Antibody Fv variants against a WXG100 family protein

The target is the WXG100 family type VII secretion target from Nonomuraea.

Target sequence: MEMQGVTYSVSQINGLAGAMGELADRVQDVAGRYDTTSAATCTALSDDDYGRGYWQKNGPRLEAIGLGLRLLVQAAQREEGRLSLASFTYGQADPGH

Starting Fv, numbered sequentially along each chain: VH: QVQLTESGPGLVAPSQSLSITCTVSGFSFSGLTVHWVRQPPGKGLEWLVVILYSDLIFYNSALKSRLSISKDNSKSQVFLKMNSLQTDDTAMYYCARLSSLQYWGQGTTLTVSS VL: DIELTQSPATLSVTPGDSVSLSCRASQSVAAFLHWYQQKSHESPRLLIKYATTLESGIPSRFSGSGSGTDFTLSINSVETEDFGMYFCQQSLQYPFTFGGGTKLEIK

The predicted pose of the binder on its target:
């Protein structure tokens, strides 16, 4: 969201902050379920030719997804924080809105 | 049944290096991440390092310059090394696995003393 | 690094009391917060994962709540086997970090 050259009301910025907060909540739920499923898969696979083959083929991709989901949670939370600060700051500076 | 067992030298002199091994027994080593955590006597837990499946490594920020970690998948072993030991490195050293640290070894004691 | 602050440092109770232990993060860890119990001369044991999920085999008197920066572990009707140390840990961001711990002891 850019505020440069575009006028937003405090109410609109608060709405965007709320929506980003909801997005962060949904992403963290997905990330938690992914971690739980990955842990269950790891526990369920035997350390035999099948299990070793599975991890050789899929390990790097599954690891990358897990790391990426955690980074996405952090990014969504950071953007929610920026919008909330912007709403507070503009509310103090522009009482006509 | 999955078990983790740490083994190490027990007693080491200051300025020397630590080398400890985590051996995973049972059927679920492949594809796992392995963490090291330590606990000084009577104190809390300190996360040290993780090695991921792809050999990507993340370190405790304060200890990064002194730590190294490696693994041997064929032996189901992870190796922790720590250089320049000081007396305040005296602690129980644990290996643990999975991101929520569900499985812990029994720990191995390191004492750093002259 | 994300700092976790546990309070109180020590909590003295009588068996049968209900208690709450606090963990506060220096920045949001979302729900990536886990609780461990450690009894004397034992390894830590996972109690609660992802803030609220009870680990298999853990008694239902344990529960977790919170999200973001403020988390609580609750024990309804403390039993004698519950005395020991309790730690929180975040797994959102490397390096992972632990709280300083809360000692639950008999009054």
């Amino acid at each position: 969201m850019e505020m440069q050259g575009v006028t937003y009301s405090v109410s609109q910025i608060n709405g965007l902050a709320g929506a980003m907060g909801e997005l962060a909540d949904r992403v963290q739920d997905v990330a938690g379920r992914y971690d739980t499923t990955s842990a269950a898969t790891c526990t369920a696979l035997s350390d035999d030719d099948y299990g070793r083959g599975y991890w050789q083929k899929n390990g790097p991709r599954l690891e990358a997804i897990g790391l990426g989901l955690r980074l996405l949670v952090q990014a969504a939370q950071r953007e929610e924080g920026r919008l909330s600060l912007a709403s507070f700051t503009y509310g103090q500076a522009d009482p006509g809105h | 049944q999955v078990q983790l067992t740490e083994s190490g030298p027990g007693l080491v002199a200051p300025s020397q290096s630590l080398s400890i091994t985590c051996t995973v027994s049972g059927f679920s080593f492949s594809g796992l991440t392995v963490h090291w955590v330590r606990q000084p006597p009577g104190k809390g837990l300190e996360w040290l390092v993780v090695i991921l499946y792809s050999d990507l490594i993340f370190y405790n920020s304060a200890l990064k310059s002194r730590l190294s970690i490696s693994k041997d998948n064929s032996k189901s072993q992870v190796f922790l090394k720590m250089n320049s030991l000081q007396t305040d490195d005296t602690a129980m050293y644990y290996c643990a696995r999975l991101s929520s640290l569900q499985y812990w070894g029994q720990g191995t004691t390191l004492t750093v003393s002259s | 690094d994300i700092e976790l602050t546990q309070s109180p440092a020590t909590l003295s109770v009588t068996p049968g009391d209900s208690v709450s232990l606090s963990c506060r993060a220096s920045q949001s860890v979302a729900a990536f917060l886990h609780w461990y119990q450690q009894k004397s001369h034992e390894s830590p044991r996972l109690l609660i994962k992802y803030a609220t999920t009870l680990e298999s085999g853990i008694p239902s008197r344990f529960s977790g709540s919170g999200s973001g920066t403020d988390f609580t572990l609750s024990i309804n009707s403390v039993e004698t086997e519950d005395f020991g140390m309790y730690f929180c840990q975040q797994s959102l961001q490397y390096p992972f970090t632990f709280g300083g711990g809360t000692k639950l002891e008999i009054k």

All structures and binding outcomes here are computer predictions rather than measurements.

Trial 1. Heavy-chain p.Gly31Arg, in CDR-H1, leaves predicted binding about the same. The glycine only grazes target Cys42 and Trp55. Arginine packs against both, hydrogen-bonds to the backbone of target Cys42 and Leu45, and forms a salt bridge with target Asp47. The cost of ordering and desolvating a long, charged side chain may offset these contacts. The starting design remains the baseline, the best design so far.

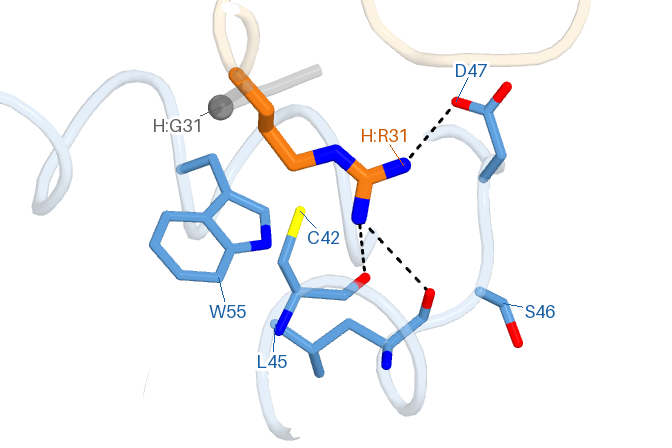
Heavy-chain p.Gly31Arg (old residue gray, new orange) with target Cys42, Leu45, Ser46, Asp47 and Trp55 (blue). In every panel, a dashed line is a polar contact in that particular model; the text follows the consensus of the predictions, so the two can differ.

Trial 2. Heavy-chain p.Phe29Ser, also in CDR-H1, gives a large predicted loss and is dropped. The variant cannot be placed reliably on the target. Since the phenylalanine only brushes target Asp47, direct contacts do not explain the loss; the ring may instead support the loop's shape.

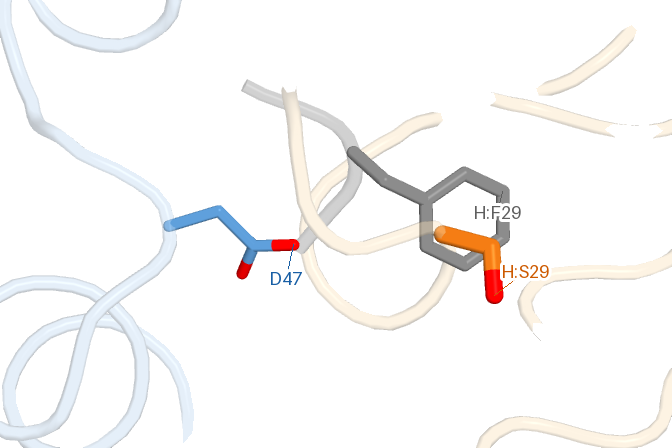
Heavy-chain p.Phe29Ser, overlaid on the baseline pose, with target Asp47.

Trial 3. With heavy-chain p.Ser30Pro and p.Leu98Phe and light-chain p.Leu92Val, the Fv is predicted to bind far worse, so the baseline stands. Light-chain Leu92 in CDR-L3 lies against target Arg70, Val73 and Gln74, heavy-chain Leu98 in CDR-H3 meets target Ala39, and heavy-chain Ser30 skims target Arg52 and Trp55. The variant's placement is uncertain. Valine may lack reach, phenylalanine may crowd its site, or proline may distort CDR-H1.

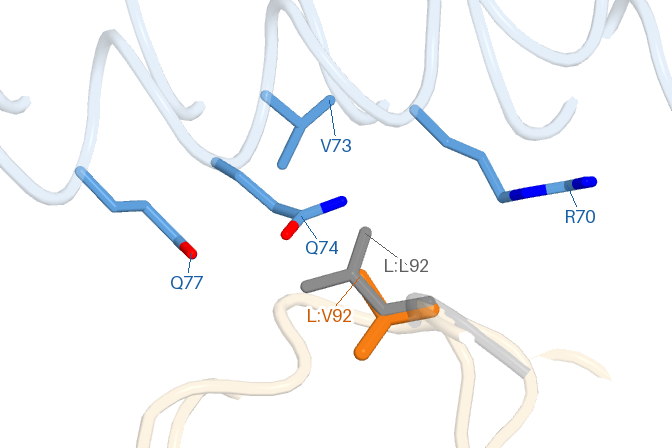
Light-chain p.Leu92Val, overlaid on the baseline pose, with target Arg70, Val73, Gln74 and Gln77.

Trial 4. Heavy-chain p.Leu52Phe joins light-chain p.Gln93Asp and p.Tyr94Gln, and the modelled interface deteriorates sharply. No dependable complex emerges, and the edits are discarded. Heavy-chain Leu52 in CDR-H2 rests on target Glu63 and Leu67, where a rigid ring may fit poorly. Light-chain Gln93 and Tyr94 only graze target Gln74 and Leu67, respectively, but their replacement could also contribute.

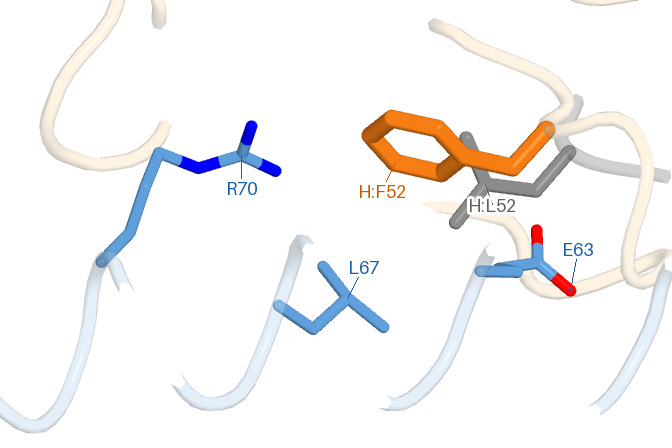
Heavy-chain p.Leu52Phe, overlaid on the baseline pose, with target Glu63, Leu67 and Arg70.

Trial 5. Heavy-chain p.Gly26Phe, p.Leu52Asn and p.Ser54Tyr produce a large predicted loss and are not kept. Heavy-chain Ser54 hydrogen-bonds to target Glu63 through both backbone and hydroxyl, a compact arrangement that tyrosine is unlikely to reproduce. Asparagine would put a polar group beside target Leu67, while phenylalanine replaces a flexible glycine that scarcely reaches target Asp47. Without a reliable pose, these causes remain tentative.

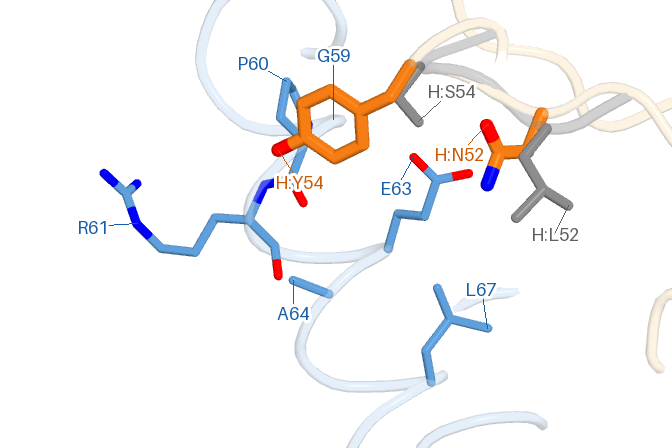
Heavy-chain p.Ser54Tyr and p.Leu52Asn, overlaid on the baseline pose, with target Gly59, Pro60, Glu63 and Leu67.

Trial 6. Light-chain p.Phe32Leu, in CDR-L1, is predicted to bind far worse and is rejected. The phenylalanine packs against target Gln28, Ala31, Arg70 and Val73, bridging two helical stretches, whereas the leucine variant finds no settled position. Hydrophobicity alone therefore seems insufficient, and the ring's size and flat face probably matter.

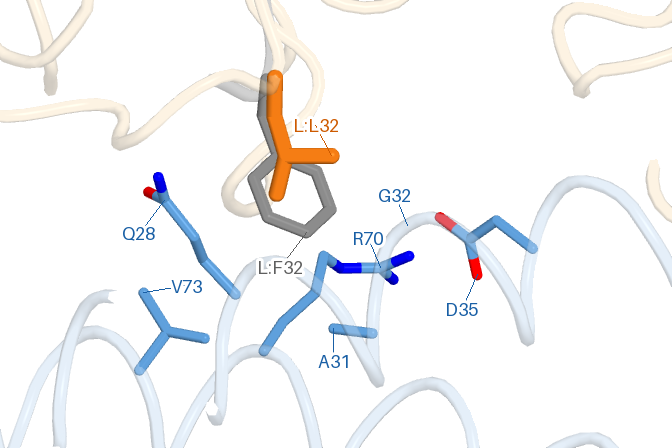
Light-chain p.Phe32Leu, overlaid on the baseline pose, with target Gln28, Ala31, Arg70 and Val73.

Trial 7. Combining heavy-chain p.Phe29Arg with light-chain p.Ala31Asn and p.Tyr94Gln gives a predicted loss, leaving the baseline unchanged. The new contacts cannot be assigned with confidence. Light-chain Ala31 hydrogen-bonds to target Gln28 through its backbone, which asparagine could also do. The two aromatic residues touch the target only lightly, so their removal may act through loop shape.

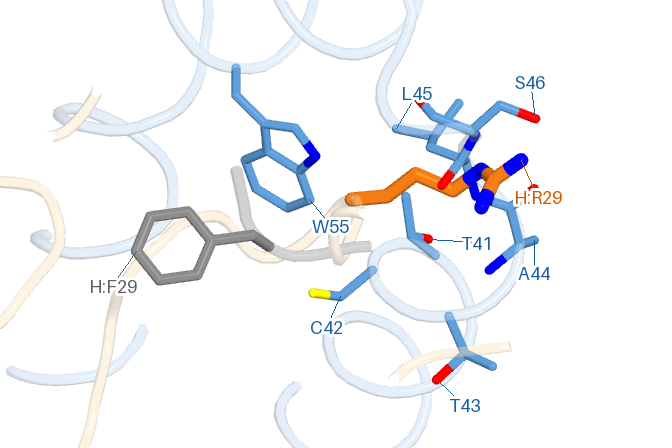
Heavy-chain p.Phe29Arg, overlaid on the baseline pose, with target Thr41 through Ser46 and Trp55.

Trial 8. After heavy-chain p.Gly31Ile, p.Leu32Ala and p.Leu52Asp, the modelled interface deteriorates greatly, and the edits are dropped. The variant has no well-defined pose, but aspartate would replace leucine's packing with a negative charge near target Glu63, a plausible repulsion. Heavy-chain Gly31 makes only marginal contact and heavy-chain Leu32 no consistent contact, although changing them could reshape CDR-H1.

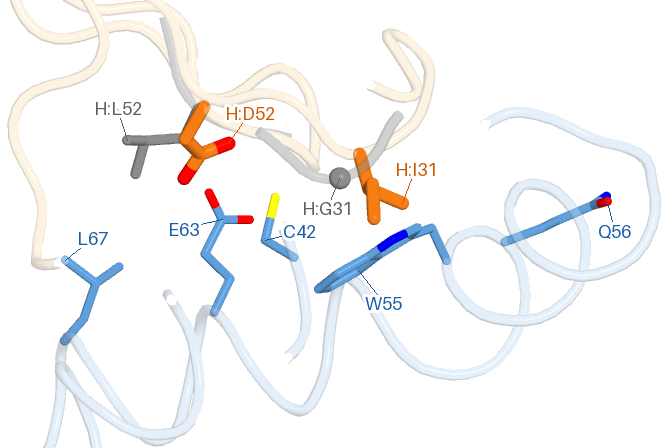
Heavy-chain p.Gly31Ile and p.Leu52Asp, overlaid on the baseline pose, with target Cys42, Trp55, Glu63 and Leu67.

Trial 9. Heavy-chain p.Gly31Arg, p.Leu32Ile and p.Ser54Tyr together bring a large predicted loss and are set aside. How this variant docks is unclear. The arginine is neutral alone in trial 1, which points toward the other edits or the combination. As in trial 5, tyrosine may disrupt the serine's hydrogen bonds to target Glu63, though neither trial isolates it.

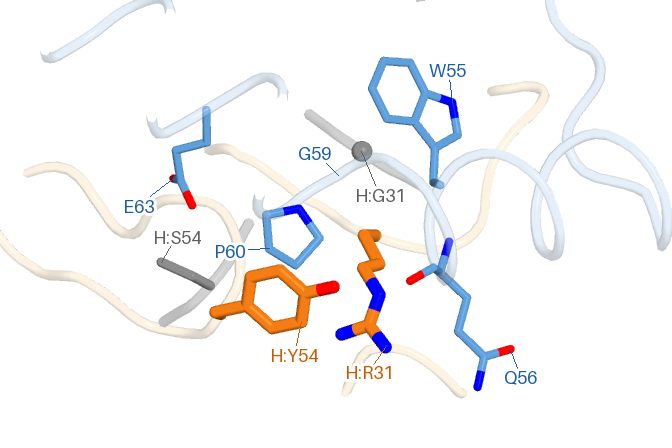
Heavy-chain p.Ser54Tyr and p.Gly31Arg, overlaid on the baseline pose, with target Trp55, Gln56, Gly59, Pro60 and Glu63.

Trial 10. A variant with heavy-chain p.Ser28Gln and light-chain p.Phe32Asp and p.Tyr50Thr is predicted to bind far worse and is not retained. It lacks a convincing pose, plausibly because two interface rings disappear. One is the phenylalanine tested in trial 6. The other, light-chain Tyr50 in CDR-L2, covers target Gly32 and Asp35 and hydrogen-bonds to the latter, probably beyond threonine's reach. Heavy-chain Ser28 only skims target Cys42, Leu45 and Asp47.

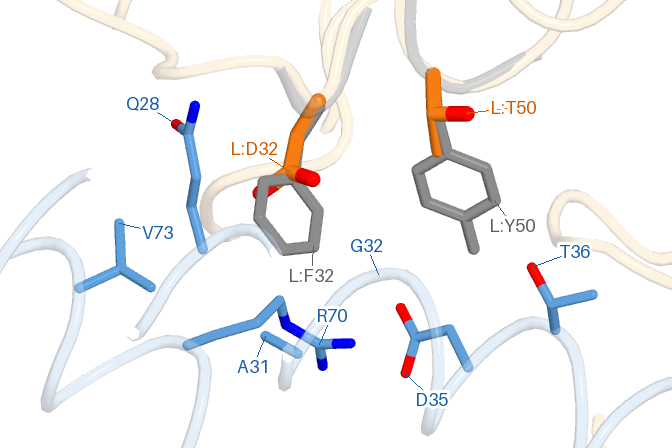
Light-chain p.Phe32Asp and p.Tyr50Thr, overlaid on the baseline pose, with target Gln28, Gly32, Asp35, Arg70 and Val73.

Trial 11. Heavy-chain p.Phe27Tyr, p.Tyr53Lys and p.Ser99Ala cause a large predicted loss, and the baseline holds. Heavy-chain Tyr53 lies across target Trp55, Gly59 and Pro60 and hydrogen-bonds to the backbone of target Trp55 and Gln56. Flexible lysine is probably a poor substitute on this surface, where the target's glycine lets a ring approach the helix closely. The other two residues make only faint contacts, and the variant's pose is unresolved.

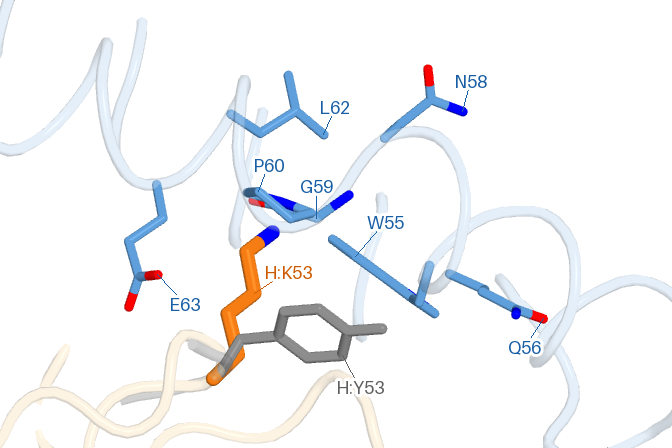
Heavy-chain p.Tyr53Lys, overlaid on the baseline pose, with target Trp55, Gln56, Gly59, Pro60 and Glu63.

Trial 12. Heavy-chain p.Thr33Gly, in CDR-H1, gives a predicted gain and becomes the baseline. Neither residue touches the target consistently, so contacts at this position do not explain the result. Removing a branched side chain and freeing the backbone may let neighboring residues settle against the target.

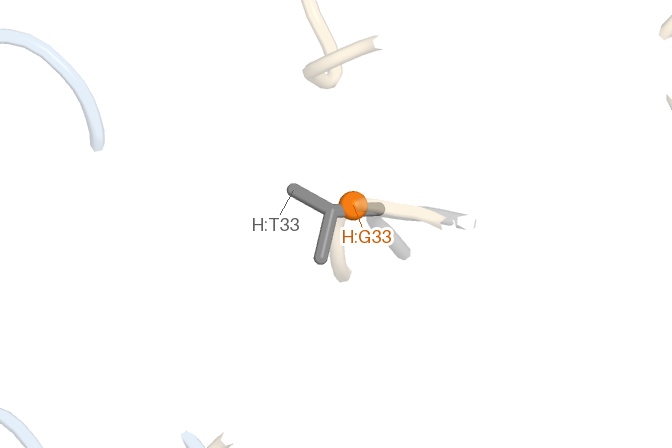
Heavy-chain p.Thr33Gly, with no target residue near enough to be drawn.

Trial 13. With heavy-chain p.Phe27Ile and light-chain p.Ser28Glu and p.Phe32Tyr, the modelled interface deteriorates, and the edits are discarded. In the baseline, heavy-chain Phe27 now packs against target Cys42, light-chain Ser28 hydrogen-bonds to target Gln77, and light-chain Phe32 bridges the helices. None of the replacements holds a steady contact. Light-chain Tyr50 and Leu92 also lose packing on target Gly32 and Arg70, respectively. The added hydroxyl may not fit the phenylalanine's site, but its effect cannot be separated from the others.

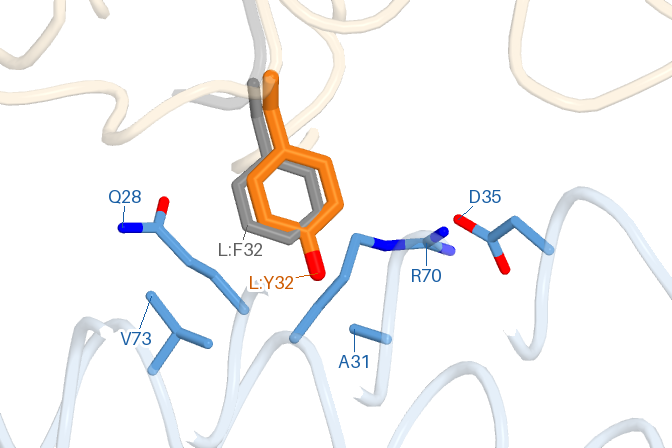
Light-chain p.Phe32Tyr with target Gln28, Ala31, Asp35, Arg70 and Val73.

Trial 14. With heavy-chain p.Ser99Gln and p.Ser100Trp and light-chain p.Ala31Tyr, the modelled interface improves, and all three enter the baseline. The CDR-H3 serines reach only target Asp35. Glutamine turns a glancing touch there into packing, while tryptophan gives up a backbone hydrogen bond but spreads over target Asp35, Thr36 and Ala39. The tyrosine keeps alanine's backbone bond to target Gln28, adds a bond to that residue's backbone, and packs against target Gln28 and Gly32. Broader coverage of this helix probably underlies the joint gain.

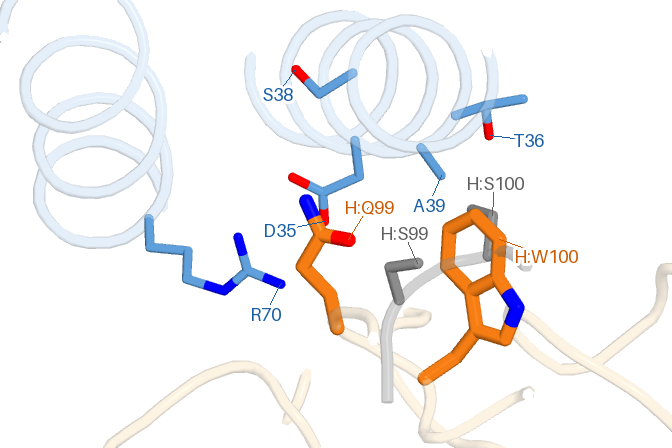
Heavy-chain p.Ser100Trp and p.Ser99Gln, with the previous binder overlaid on the new pose, beside target Asp35, Thr36, Ser38, Ala39 and Arg70.

Trial 15. Heavy-chain p.Phe29Arg with light-chain p.Gln93Asn and p.Phe96Leu yields a predicted loss and is not adopted. Arginine converts a slight contact with target Asp47 into a salt bridge, but also approaches the positively charged target Arg52. Heavy-chain Ser76 loses its hydrogen bond to target Asp47, and heavy-chain Gln99 its packing on target Asp35. Contacts at the edited light-chain positions are unchanged. Repulsion may contribute, as may removal of the ring, consistent with trials 2 and 7.

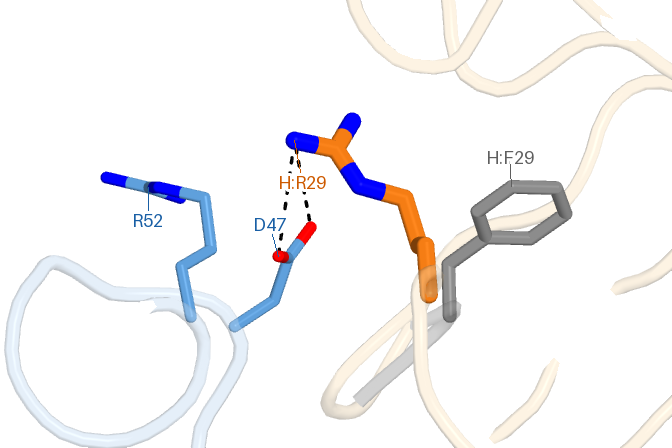
Heavy-chain p.Phe29Arg with target Asp47 and Arg52.

Trial 16. The Fv carrying heavy-chain p.Leu52His and p.Tyr53Trp and light-chain p.Tyr31Gln is predicted to bind worse, so the baseline stays. Histidine retains contact with target Glu63 but not the hydrophobic Leu67. Tryptophan gains a bond from its backbone to target Glu63, yet loses tyrosine's packing on target Gly59 and its bonds to the backbone of target Trp55 and Gln56. Glutamine holds target Gln28 but misses Gly32. Any of these losses could contribute.

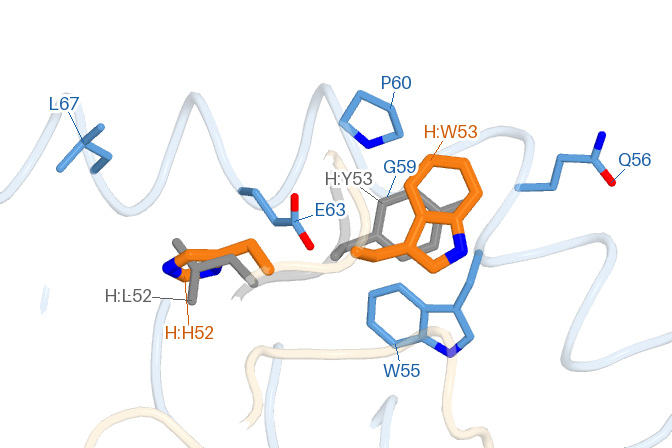
Heavy-chain p.Tyr53Trp and p.Leu52His with target Trp55, Gln56, Gly59, Pro60, Glu63 and Leu67.

Trial 17. Heavy-chain p.Gly31Arg, applied to the current baseline, gives a predicted loss and is dropped. Where glycine makes little contact, arginine packs against target Trp55 and hydrogen-bonds to the backbone of target Cys42, Leu45 and Ser46. However, heavy-chain Ser28 loses its backbone bond and packing with target Leu45 and its bond to target Trp55. That serine is scarcely engaged in the starting design, which may explain why the same edit is neutral in trial 1.

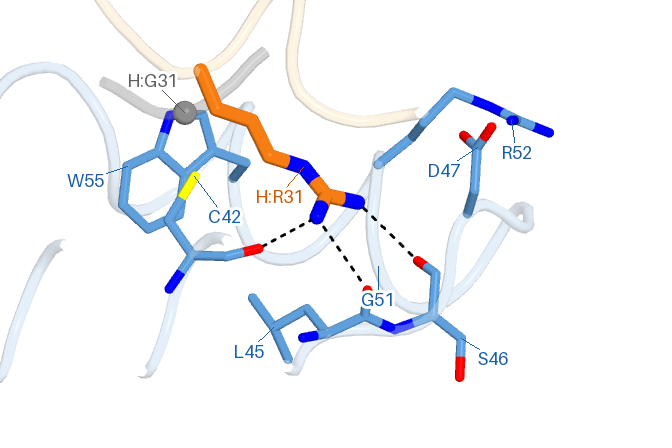
Heavy-chain p.Gly31Arg with target Cys42, Leu45, Ser46, Asp47, Arg52 and Trp55.

Trial 18. The Fv carrying heavy-chain p.Asp55Gly and light-chain p.Tyr31Asn and p.Ser91Asn is predicted to bind better and becomes the baseline. Light-chain Asn31 keeps its packing and its own backbone's bond to target Gln28 but loses tyrosine's other contacts. Light-chain Asn91 preserves serine's backbone bond to target Arg70, and heavy-chain position 55 has no steady contact either way. These local contacts do not explain the gain. Elsewhere, heavy-chain Gln99 gains a hydrogen bond to the backbone of target Asp35, and light-chain Ser28 and Ala30 gain packing on target Gln77, suggesting a subtle reseating of the Fv.

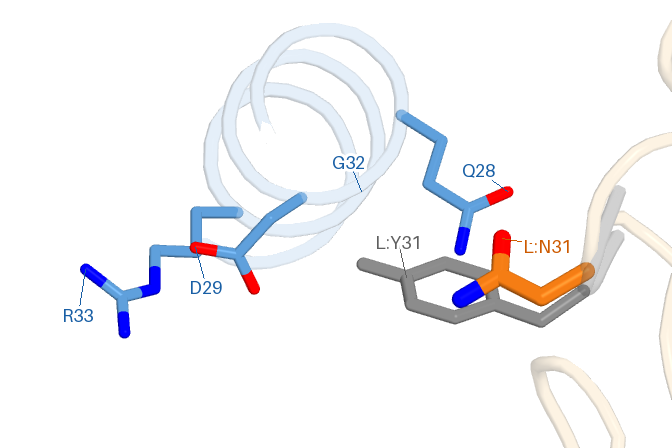
Light-chain p.Tyr31Asn with target Gln28, Asp29, Gly32 and Arg33.

The trial 18 design is the best overall and is predicted to bind far better than the start. Relative to the start, it carries heavy-chain p.Thr33Gly, p.Asp55Gly, p.Ser99Gln and p.Ser100Trp and light-chain p.Ala31Asn and p.Ser91Asn.

Final sequence: VH: QVQLTESGPGLVAPSQSLSITCTVSGFSFSGLGVHWVRQPPGKGLEWLVVILYSGLIFYNSALKSRLSISKDNSKSQVFLKMNSLQTDDTAMYYCARLQWLQYWGQGTTLTVSS VL: DIELTQSPATLSVTPGDSVSLSCRASQSVANFLHWYQQKSHESPRLLIKYATTLESGIPSRFSGSGSGTDFTLSINSVETEDFGMYFCQQNLQYPFTFGGGTKLEIK

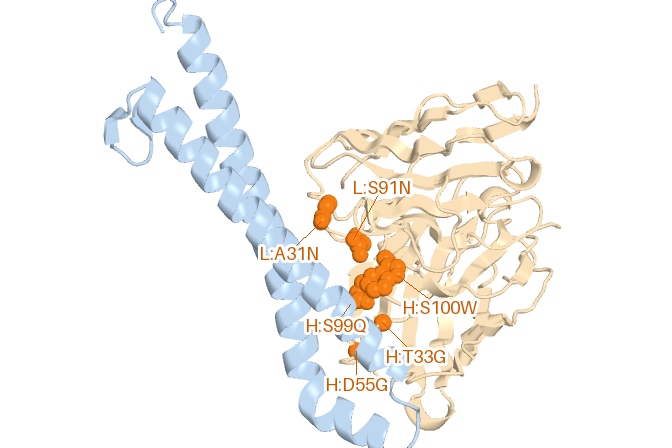
The final complex, with the target pale blue, the binder pale orange and side chains that differ from the start as orange spheres.

The predictions favor a binder that lays aromatic and aliphatic side chains across the target's helices and hydrogen-bonds to their acidic residues. Light-chain Phe32 has the clearest support, since even leucine fails to replace it between target Gln28, Ala31, Arg70 and Val73. Evidence from combined edits also favors light-chain Tyr50 at target Asp35, light-chain Leu92 at target Val73 and Gln74, and the larger heavy-chain Gln99 and Trp100 along target Asp35 to Ala39. In CDR-H2, it favors hydrophobic heavy-chain Leu52 at target Leu67, aromatic heavy-chain Tyr53 over target Gly59 and Pro60, and small, polar heavy-chain Ser54 at target Glu63. Light-chain position 31 appears more tolerant, perhaps because it bonds through its backbone.

In heavy-chain CDR-H1, the predictions favor Phe29 and Gly33 despite their scant direct contact. They disfavor arginine at heavy-chain position 31 once the neighboring Ser28 engages the target and, less certainly, polar or aromatic residues at heavy-chain position 52 and bulk at heavy-chain position 54. New salt bridges and hydrogen bonds around target Leu45 to Asp47 bring no predicted gain in the arginine variants, and are best avoided where they displace existing contacts.